# Designing a minibinder against a Rhizobium GCN5 N-acetyltransferase

How does a small helical protein grip a surface where greasy side chains lie among acids and bases? Covering hydrocarbon is usually favourable, but stripping water from a charge is costly unless a partner takes its place. This site on N-acetyltransferase GCN5 from Rhizobium poses both problems at once.

Target sequence: MIDPLNFDCIFRPANNLDYDDLHRLLSSCWMETYGRQVSRKIVRRFTKEDCVGEHLRLFLNSMQVADVDGQVVGVINQIDDCITALNVAKEFRRNRIGFSLLHNAYMAGGTRLIVGAFNTPAIHFYERCGWRKSRRFFEDVCGAKVAAFLMVRD

Starting binder sequence: GDDDDLDSARRALLPKVERAARAKSSSPEQRAFFRFAARVLRDPKNLKLFRGARSLAAVLYRIARRFVKAEGIDDEDDALRLLRRFV

Computed backbone of the complex, before any changes:
Amino acid sequence: MIDPLNFDCIFRPANNLDYDDLHRLLSSCWMETYGRQVSRKIVRRFTKEDCVGEHLRLFLNSMQVADVDGQVVGVINQIDDCITALNVAKEFRRNRIGFSLLHNAYMAGGTRLIVGAFNTPAIHFYERCGWRKSRRFFEDVCGAKVAAFLMVRD
Amino acid sequence: GDDDDLDSARRALLPKVERAARAKSSSPEQRAFFRFAARVLRDPKNLKLFRGARSLAAVLYRIARRFVKAEGIDDEDDALRLLRRFV
Repeated sequence: MIDPLNFDCIFRPANNLDYDDLHRLLSSCWMETYGRQVSRKIVRRFTKEDCVGEHLRLFLNSMQVADVDGQVVGVINQIDDCITALNVAKEFRRNRIGFSLLHNAYMAGGTRLIVGAFNTPAIHFYERCGWRKSRRFFEDVCGAKVAAFLMVRD
Repeated sequence: GDDDDLDSARRALLPKVERAARAKSSSPEQRAFFRFAARVLRDPKNLKLFRGARSLAAVLYRIARRFVKAEGIDDEDDALRLLRRFV
């Protein structure tokens, strides 16, 4: 489609005006990632309890976004050395936006992240970016136990 | 940014933490953490938690590390897990 370097992409801190875009992006990415990994009851709870809104109330002001033509198409959340979320809209994934968000977070000291073990495309992406698996454990996703990896970069 | 700025940040974070402690989408472990965090934040003597923190979320991470240690959890990475609350 379009070359990633052929459109204006701005990397900037999130602000409260981004709320609706972020809510849509995170909801869409969660459904793509977990929608077939957890029970239908858990999917309904995610929506009914507005889990994305609860997440944004805590973390919006620590997020960095990728902005294309006034639309938020990517987001990364970094807290000290921990990257707690990285999401890119499906239509923009082959445009180096994820790499740029992750690289900027790494340069700012982000060296640890968690990724679902089933999420092979994301794990391969992180490995291509120089990250390695460190530890395997289980996390709780709205009541479901999901295997995950800690990934690190020196 | 002095003690007044830090206290304002503490007061801004506390309601968000209290809401998360009541959320049904939080696991029992996460609710226990958020209740612990609320207790820490209610005591103004903990203003030092905000020194050098670049965001309110960074304060939460520091409290999560305290919680993991206080609960006798050997794995410091469990603090990071607690912050992945919903996604």

All structures and binding effects here, however believable, are computed rather than measured. Each design is compared with the parent, meaning the best design so far. Mutations are always in the binder, and target residues are identified as such.

## Ser25Asp

Ser25 sits in a binder loop against target Glu49. What does Ser25Asp do to complex formation?

Complex formation is predicted to be strongly disfavoured, so the parent stays. The variant has no reliable modelled pose, but repulsion between neighbouring carboxylates is a plausible cause.

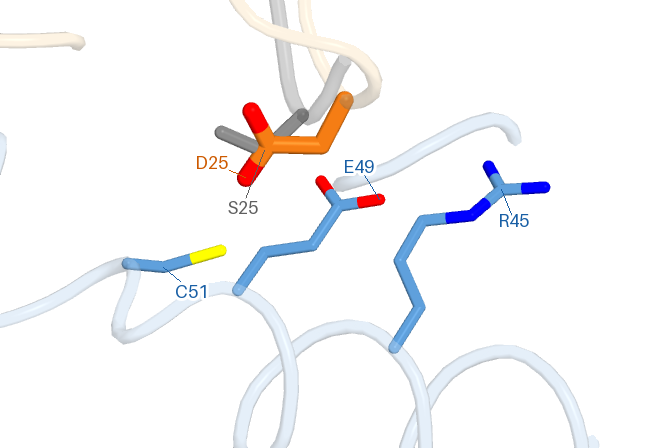
Ser25Asp laid onto the parent's pose, with the old side chain gray, the new one orange, and target Arg45, Glu49 and Cys51 blue. Only one of the repeated predictions is pictured each time, with dashes for its possible hydrogen bonds; the discussion ignores those that don't recur across predictions.

## Ala57Tyr, Ala58Val and Phe86Met

In helix 3, Ala57 rests on target Phe59 and Ile79, while Ala58 grazes target Ile79 and Asp80. Loop residue Phe86 meets target His55. Do Ala57Tyr, Ala58Val and Phe86Met together tighten binding?

No, predicted binding is far weaker, and no dependable pose emerges. Tyrosine may be too large for the space around Ala57, although any of the mutations could be responsible.

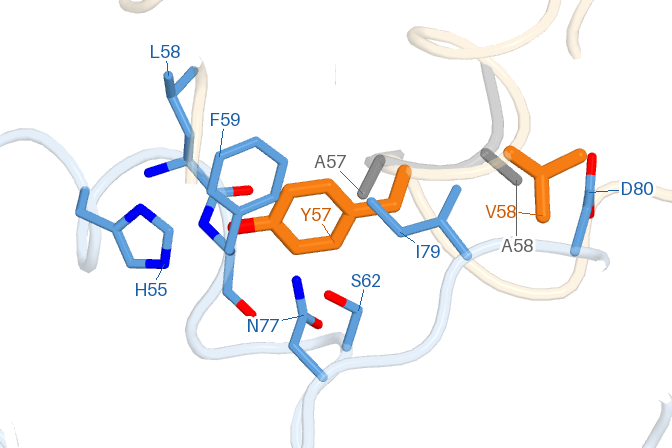
Ala57Tyr and Ala58Val laid onto the parent's pose, near target Leu58, Phe59, Ile79 and Asp80.

## Arg19Lys and Val87Gln

Arg19 in helix 1 forms a salt bridge with target Glu54 and lies against the like-charged target Arg57. The terminal Val87 touches target His55. Is Arg19Lys with Val87Gln an improvement or a regression?

It is a predicted regression, with the binder's placement uncertain. An altered salt bridge or a more polar terminus could each explain it.

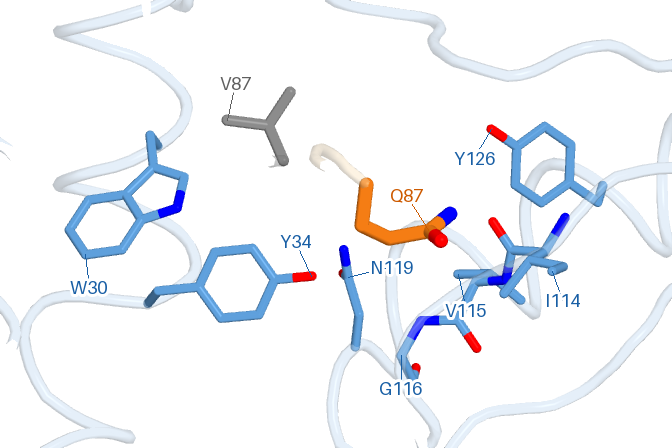
Val87Gln laid onto the parent's pose, near target Trp30, Tyr34, Ile114 and Tyr126.

## Lys16Ile

Lys16 in helix 1 only brushes target Arg57 and Leu58. Is Lys16Ile a help, a hindrance, or neither?

It is a large help to predicted binding, and this design becomes the parent. Ile16 settles against target Arg57, and among other shifts Ser25 gains a hydrogen bond to target Glu49. Isoleucine probably suits the hydrocarbon stem of the arginine while removing a positive charge from its neighbourhood.

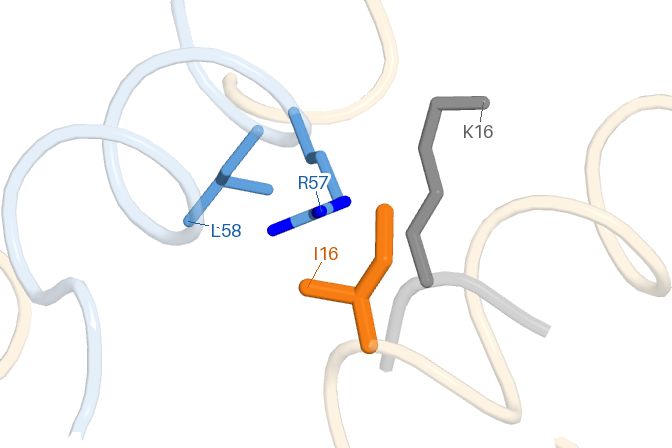
Lys16Ile beside target Arg57 and Leu58.

## Arg84Lys

Arg84, in the C-terminal loop, hydrogen-bonds to target Tyr34, leans on target Ile114 and pairs with target Glu139. How does Arg84Lys affect complex formation?

It is predicted to be disfavoured. Lysine still touches target Ile114 and bonds to the backbone of target Thr84, but loses both earlier polar partners. Its single ammonium group apparently cannot span what arginine's broader tip does.

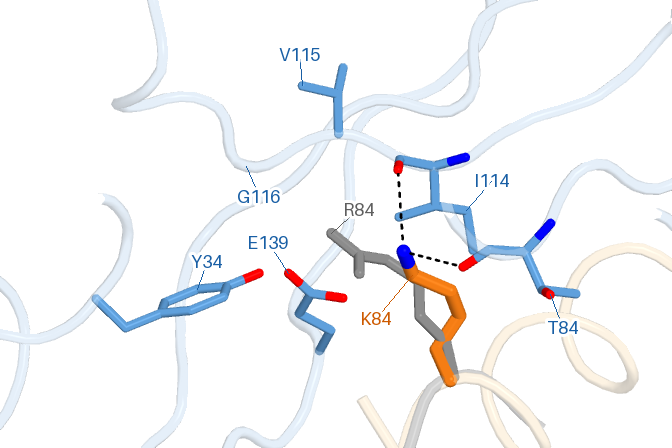
Arg84Lys among target Tyr34, Thr84, Ile114 and Glu139.

## Arg81Phe

Arg81 in helix 4 lies against target Phe137. Does the Arg81Phe variant bind more tightly than the parent?

No, modelled binding is much weaker, even though phenylalanine reaches target Ile114, Arg135 and Phe137. Ala57 loses touch with target Leu58, but the contacts do not readily explain so large a drop.

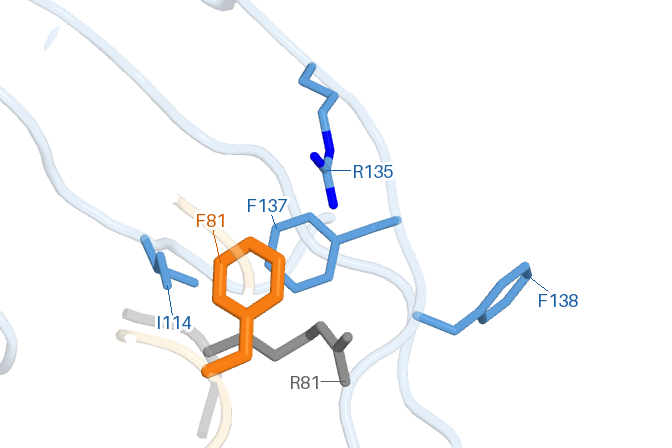
Arg81Phe with target Ile114, Arg135 and Phe137.

## Ala23Tyr

Loop residue Ala23 lies just within reach of target Glu49. Is Ala23Tyr a step forward or back?

It is a step back in predicted binding. Tyrosine contacts target Glu49 and Glu54, while Arg19 loses its packing against the latter. The ring may crowd that arginine and shield the acids from water.

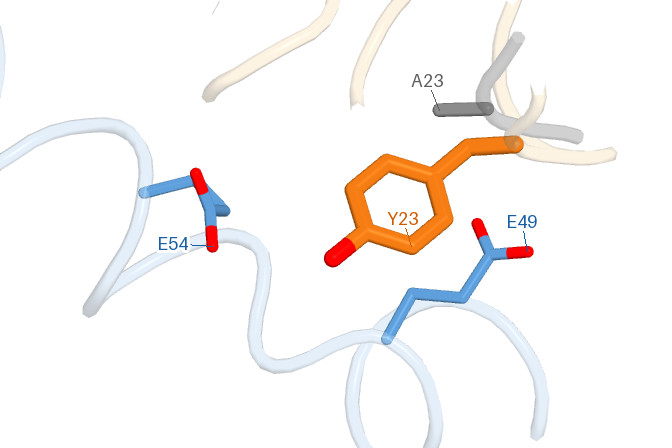
Ala23Tyr beside target Glu49 and Glu54.

## Leu60Ile

Leu60 in helix 3 sits against target Leu58. What is your verdict on Leu60Ile: help, hindrance, or neither?

Neither, really, according to the prediction, so the parent keeps leucine. Isoleucine holds the same contact, although Ala57 loses its own with target Leu58. Either isomer seems to supply enough hydrocarbon.

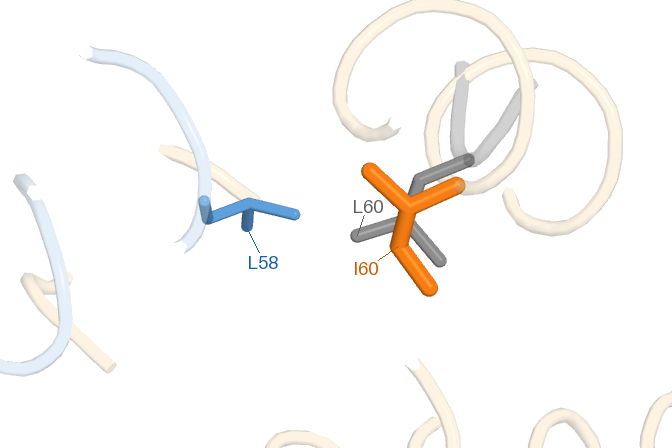
Leu60Ile next to target Leu58.

## Ile16Val, Ala23Ser and Leu56Pro

Ile16 rests on target Arg57, Ala23 skims target Glu49, and Leu56 in helix 3 skims target Leu58. What do Ile16Val, Ala23Ser and Leu56Pro mean for complex formation?

It is predicted to be heavily disfavoured. Val16 contacts target Arg57 and Leu58, while Ser23 and Pro56 make only glancing contacts. Lys24 loses a backbone hydrogen bond to target Glu49, and Arg19 and Ala57 lose some packing. The binder may sit differently, but no single mutation can be blamed.

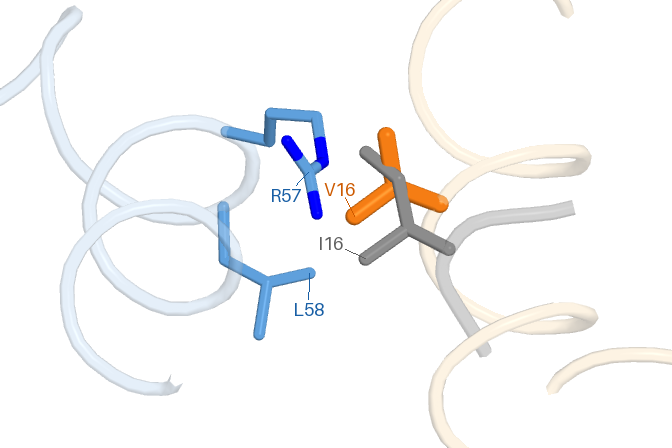
Ile16Val with target Arg57 and Leu58.

## Ala57Gly and Leu80Phe

Ala57 touches target Leu58, Phe59 and Ile79, and Leu80 in helix 4 touches target Cys82 and Ile114. Does Ala57Gly with Leu80Phe bind more tightly?

Yes, it is predicted to, and it becomes the parent. Phe80 keeps leucine's partners and adds target Thr84, Arg112, Leu113 and Leu150. The backbones of Gly57 and Leu56 hydrogen-bond to that of target Leu58. Losing a methyl may let helix 3 approach while the ring fills spare room, though their contributions cannot be separated.

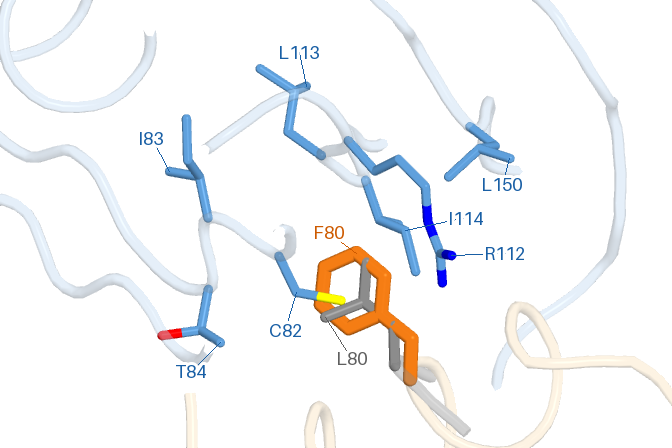
Leu80Phe among target Cys82, Thr84, Arg112, Ile114 and Leu150.

## Glu76Leu

Loop residue Glu76 makes a salt bridge and a backbone hydrogen bond with target Arg112, but also lies near the negative target Asp81. Is Glu76Leu an improvement or a regression?

Neither: predicted binding is on par, and the parent stands. Leucine hardly reaches target Arg112. Removing an attraction and a repulsion together may leave the balance unchanged.

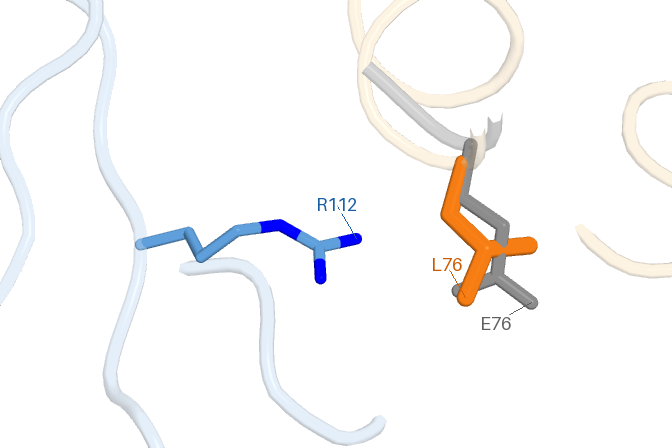
Glu76Leu beside target Arg112.

## Lys24Trp, Glu29Lys and Arg85Asn

In the loops, Lys24 grazes target Arg45 and Arg85 pairs with target Glu54. Glu29 in helix 2 has no lasting target contact. Do Lys24Trp, Glu29Lys and Arg85Asn help, hinder, or do neither?

They hinder predicted binding. Trp24 spreads over target Ile42, Arg45 and Glu49, Lys29 stays uninvolved, and Asn85 merely brushes target Glu139 and Asp140. The salt bridge at position 85 disappears, as does one between Asp78 and target Arg135, perhaps outweighing the added packing.

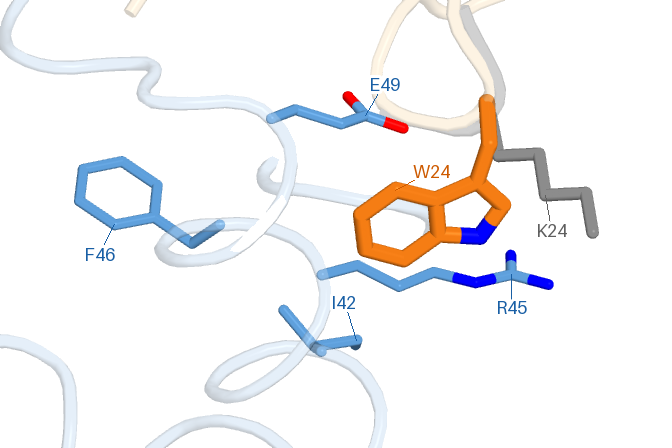
Lys24Trp with target Ile42, Arg45, Phe46 and Glu49.

## Arg81Tyr and Val87Leu

Arg81 lies on target Phe137, while Val87 lightly touches target Trp30, His55 and Thr84. How does complex formation respond to Arg81Tyr with Val87Leu?

It is predicted to be strongly disfavoured. Tyr81 retains target Phe137 and Leu87 skims target His55, but Ile16, Ser25 and Phe80 each lose some packing. Alongside Arg81Phe, this suggests that rings suit position 81 poorly, although Leu87 may share the blame.

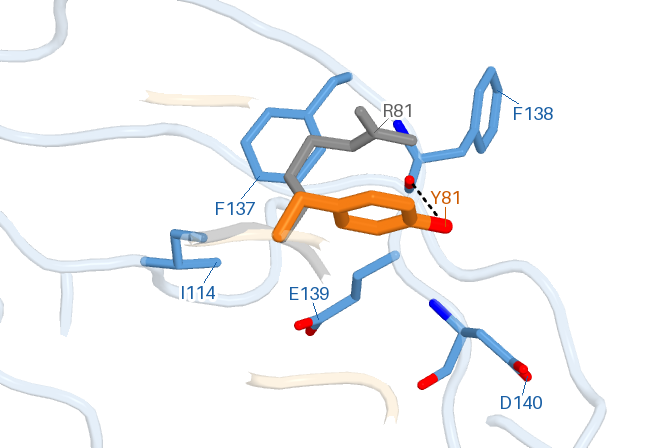
Arg81Tyr near target Ile114, Phe137 and Glu139.

## Arg84Pro

Arg84 still engages target Tyr34, Ile114 and Glu139, including a hydrogen bond to the isoleucine's backbone. Does Arg84Pro bind more tightly than the parent?

Yes, computed binding is tighter, and proline is carried forward. Pro84 meets target Leu58, while Arg85 leaves target Glu54 for target Thr84, Ile114 and Glu139. Proline restricts the backbone and probably redirects the tail, letting the neighbouring arginine take over much of the old role. Lysine at position 84 presumably offers no such reshaping.

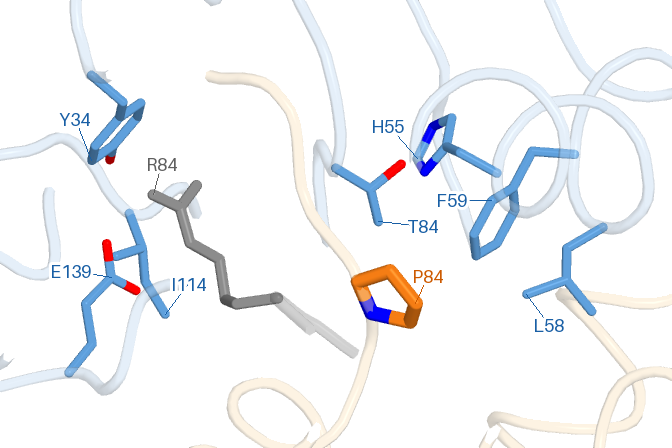
Arg84Pro with target Tyr34, Leu58, Thr84, Ile114 and Glu139.

## Ser25Val and Arg85Tyr

Ser25 touches target Arg45 and Cys142 and hydrogen-bonds to target Glu49. Arg85 lies across target Thr84 and Ile114 and pairs with target Glu139. Is Ser25Val with Arg85Tyr an advance or a setback?

It is a predicted setback. Val25 adds target Cys51 but loses the hydrogen bonds. Tyr85 moves to target Cys51, Glu54 and His55, and Phe86 loses packing and a backbone bond to target Leu86. Lost polar pairing at either site could be the cause.

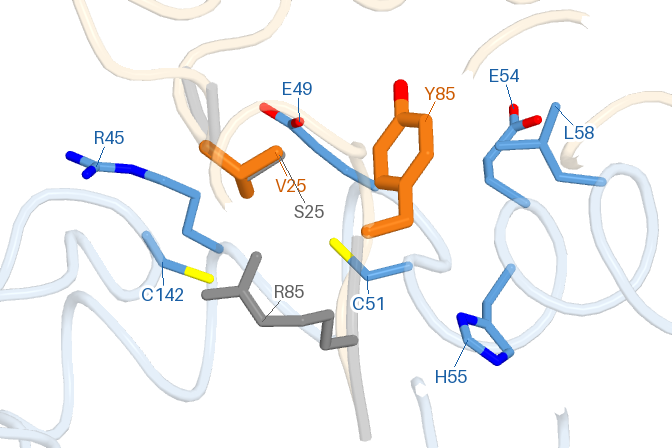
Ser25Val and Arg85Tyr with target Arg45, Glu49, Cys51, Glu54 and His55.

## Ala20Leu

Ala20 in helix 1 makes no consistent contact with the target. Would you call Ala20Leu a help, a hindrance, or neither?

Neither, in the prediction, and alanine stays. Leucine only just reaches target Leu58, probably burying too little surface to matter.

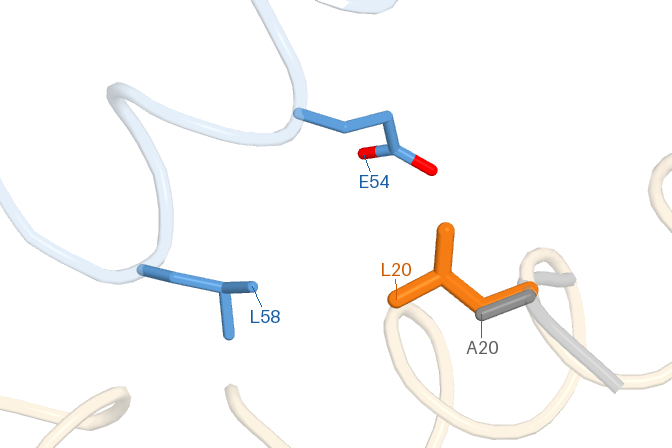
Ala20Leu near target Glu54 and Leu58.

## Leu56Pro and Val87Ile

Leu56 holds target Leu58 through packing and a backbone hydrogen bond. Val87 nestles among target Thr84, Ala85, Leu113, Ile114 and Tyr126. What do Leu56Pro and Val87Ile do to complex formation?

They are predicted to leave it about the same, and neither is kept. Proline lacks an amide hydrogen, and positions 56 and 57 both lose their backbone bonds. Ile87 contacts target Ile83, Thr84, Ala85, Val115 and Tyr126, and Arg19 regains packing against target Glu54, which may compensate.

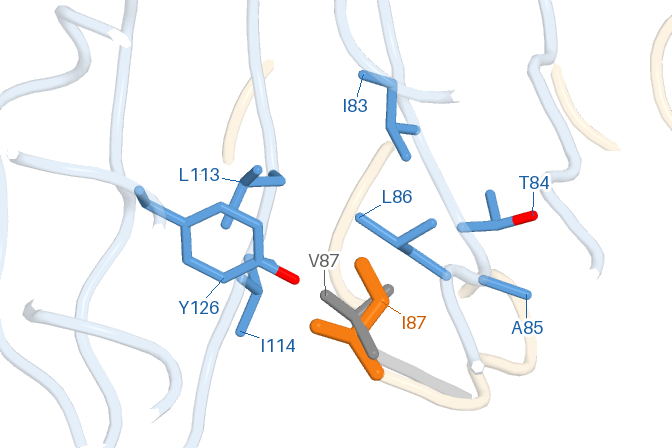
Val87Ile among target Ile83, Thr84, Ala85 and Tyr126.

## Ala58Glu, Arg65Lys and Asp78Met

In helix 3, Ala58 touches target Ile79 and Arg65 pairs with target Asp80. Asp78 in helix 4 has no stable target partner. Do Ala58Glu, Arg65Lys and Asp78Met tighten binding?

Yes, binding is predicted to tighten, making this the parent. Glu58 keeps the contact with target Ile79, Lys65 only grazes target Asp80, and Met78 finds no steady partner. Glu76 no longer lies close to target Asp81, which may ease repulsion, but the contacts leave the gain largely unexplained.

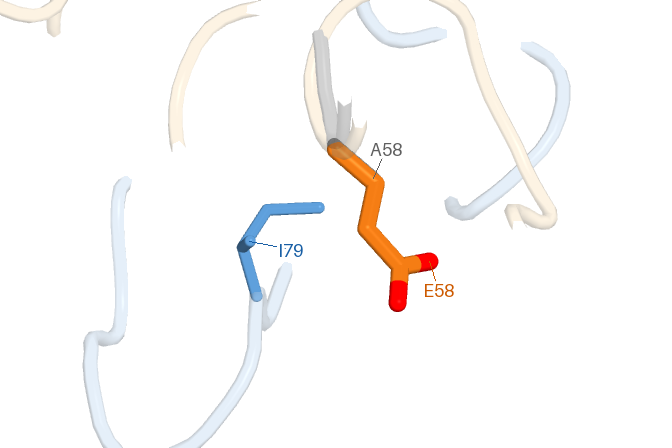
Ala58Glu beside target Ile79.

## What this target wants from a binder

The best design overall carries Lys16Ile, Ala57Gly, Ala58Glu, Arg65Lys, Asp78Met, Leu80Phe and Arg84Pro. It is predicted to bind far better than the start, with a confidently modelled interface.

Final binder sequence: GDDDDLDSARRALLPIVERAARAKSSSPEQRAFFRFAARVLRDPKNLKLFRGARSLGEVLYRIAKRFVKAEGIDDEDMAFRLLPRFV

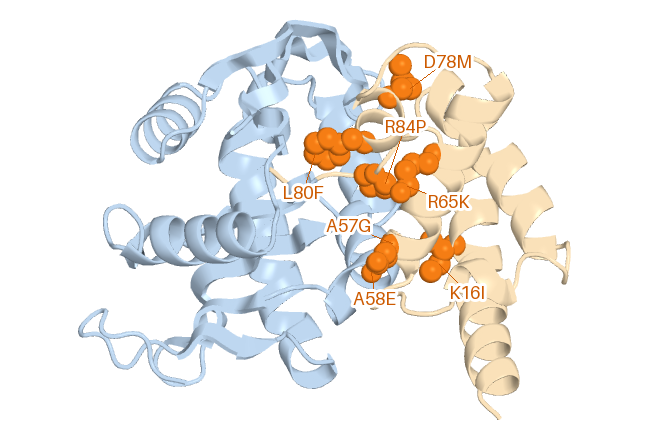
The whole final complex, with the target pale blue, the binder pale orange and side chains that differ from the start as orange spheres.

The predictions favour hydrophobic side chains at particular places: Ile16 against target Arg57 and Leu58, leucine or isoleucine at position 60, and Phe80 between target Cys82 and Leu150. Phe80 is supported as a pair with Gly57, where helix 3 meets the target backbone to backbone. In the tail they favour Pro84, with Arg85 reaching target Glu139, Phe86 lying among target Leu26, Trp30 and Phe46, and Val87 beside target Tyr126.

Polar partners complete the modelled interface. Arg19 pairs with target Glu54, Ser25 hydrogen-bonds to target Glu49, and Asp75 and Asp77 meet target Arg135.

The predictions argue against aspartate at binder position 25, tyrosine at 23, lysine at 84 and aromatic rings at 81, and less certainly against bulk at 57. They favour hydrocarbon that fits while preserving polar pairing, since a larger side chain can touch more of this target and still be expected to bind less well.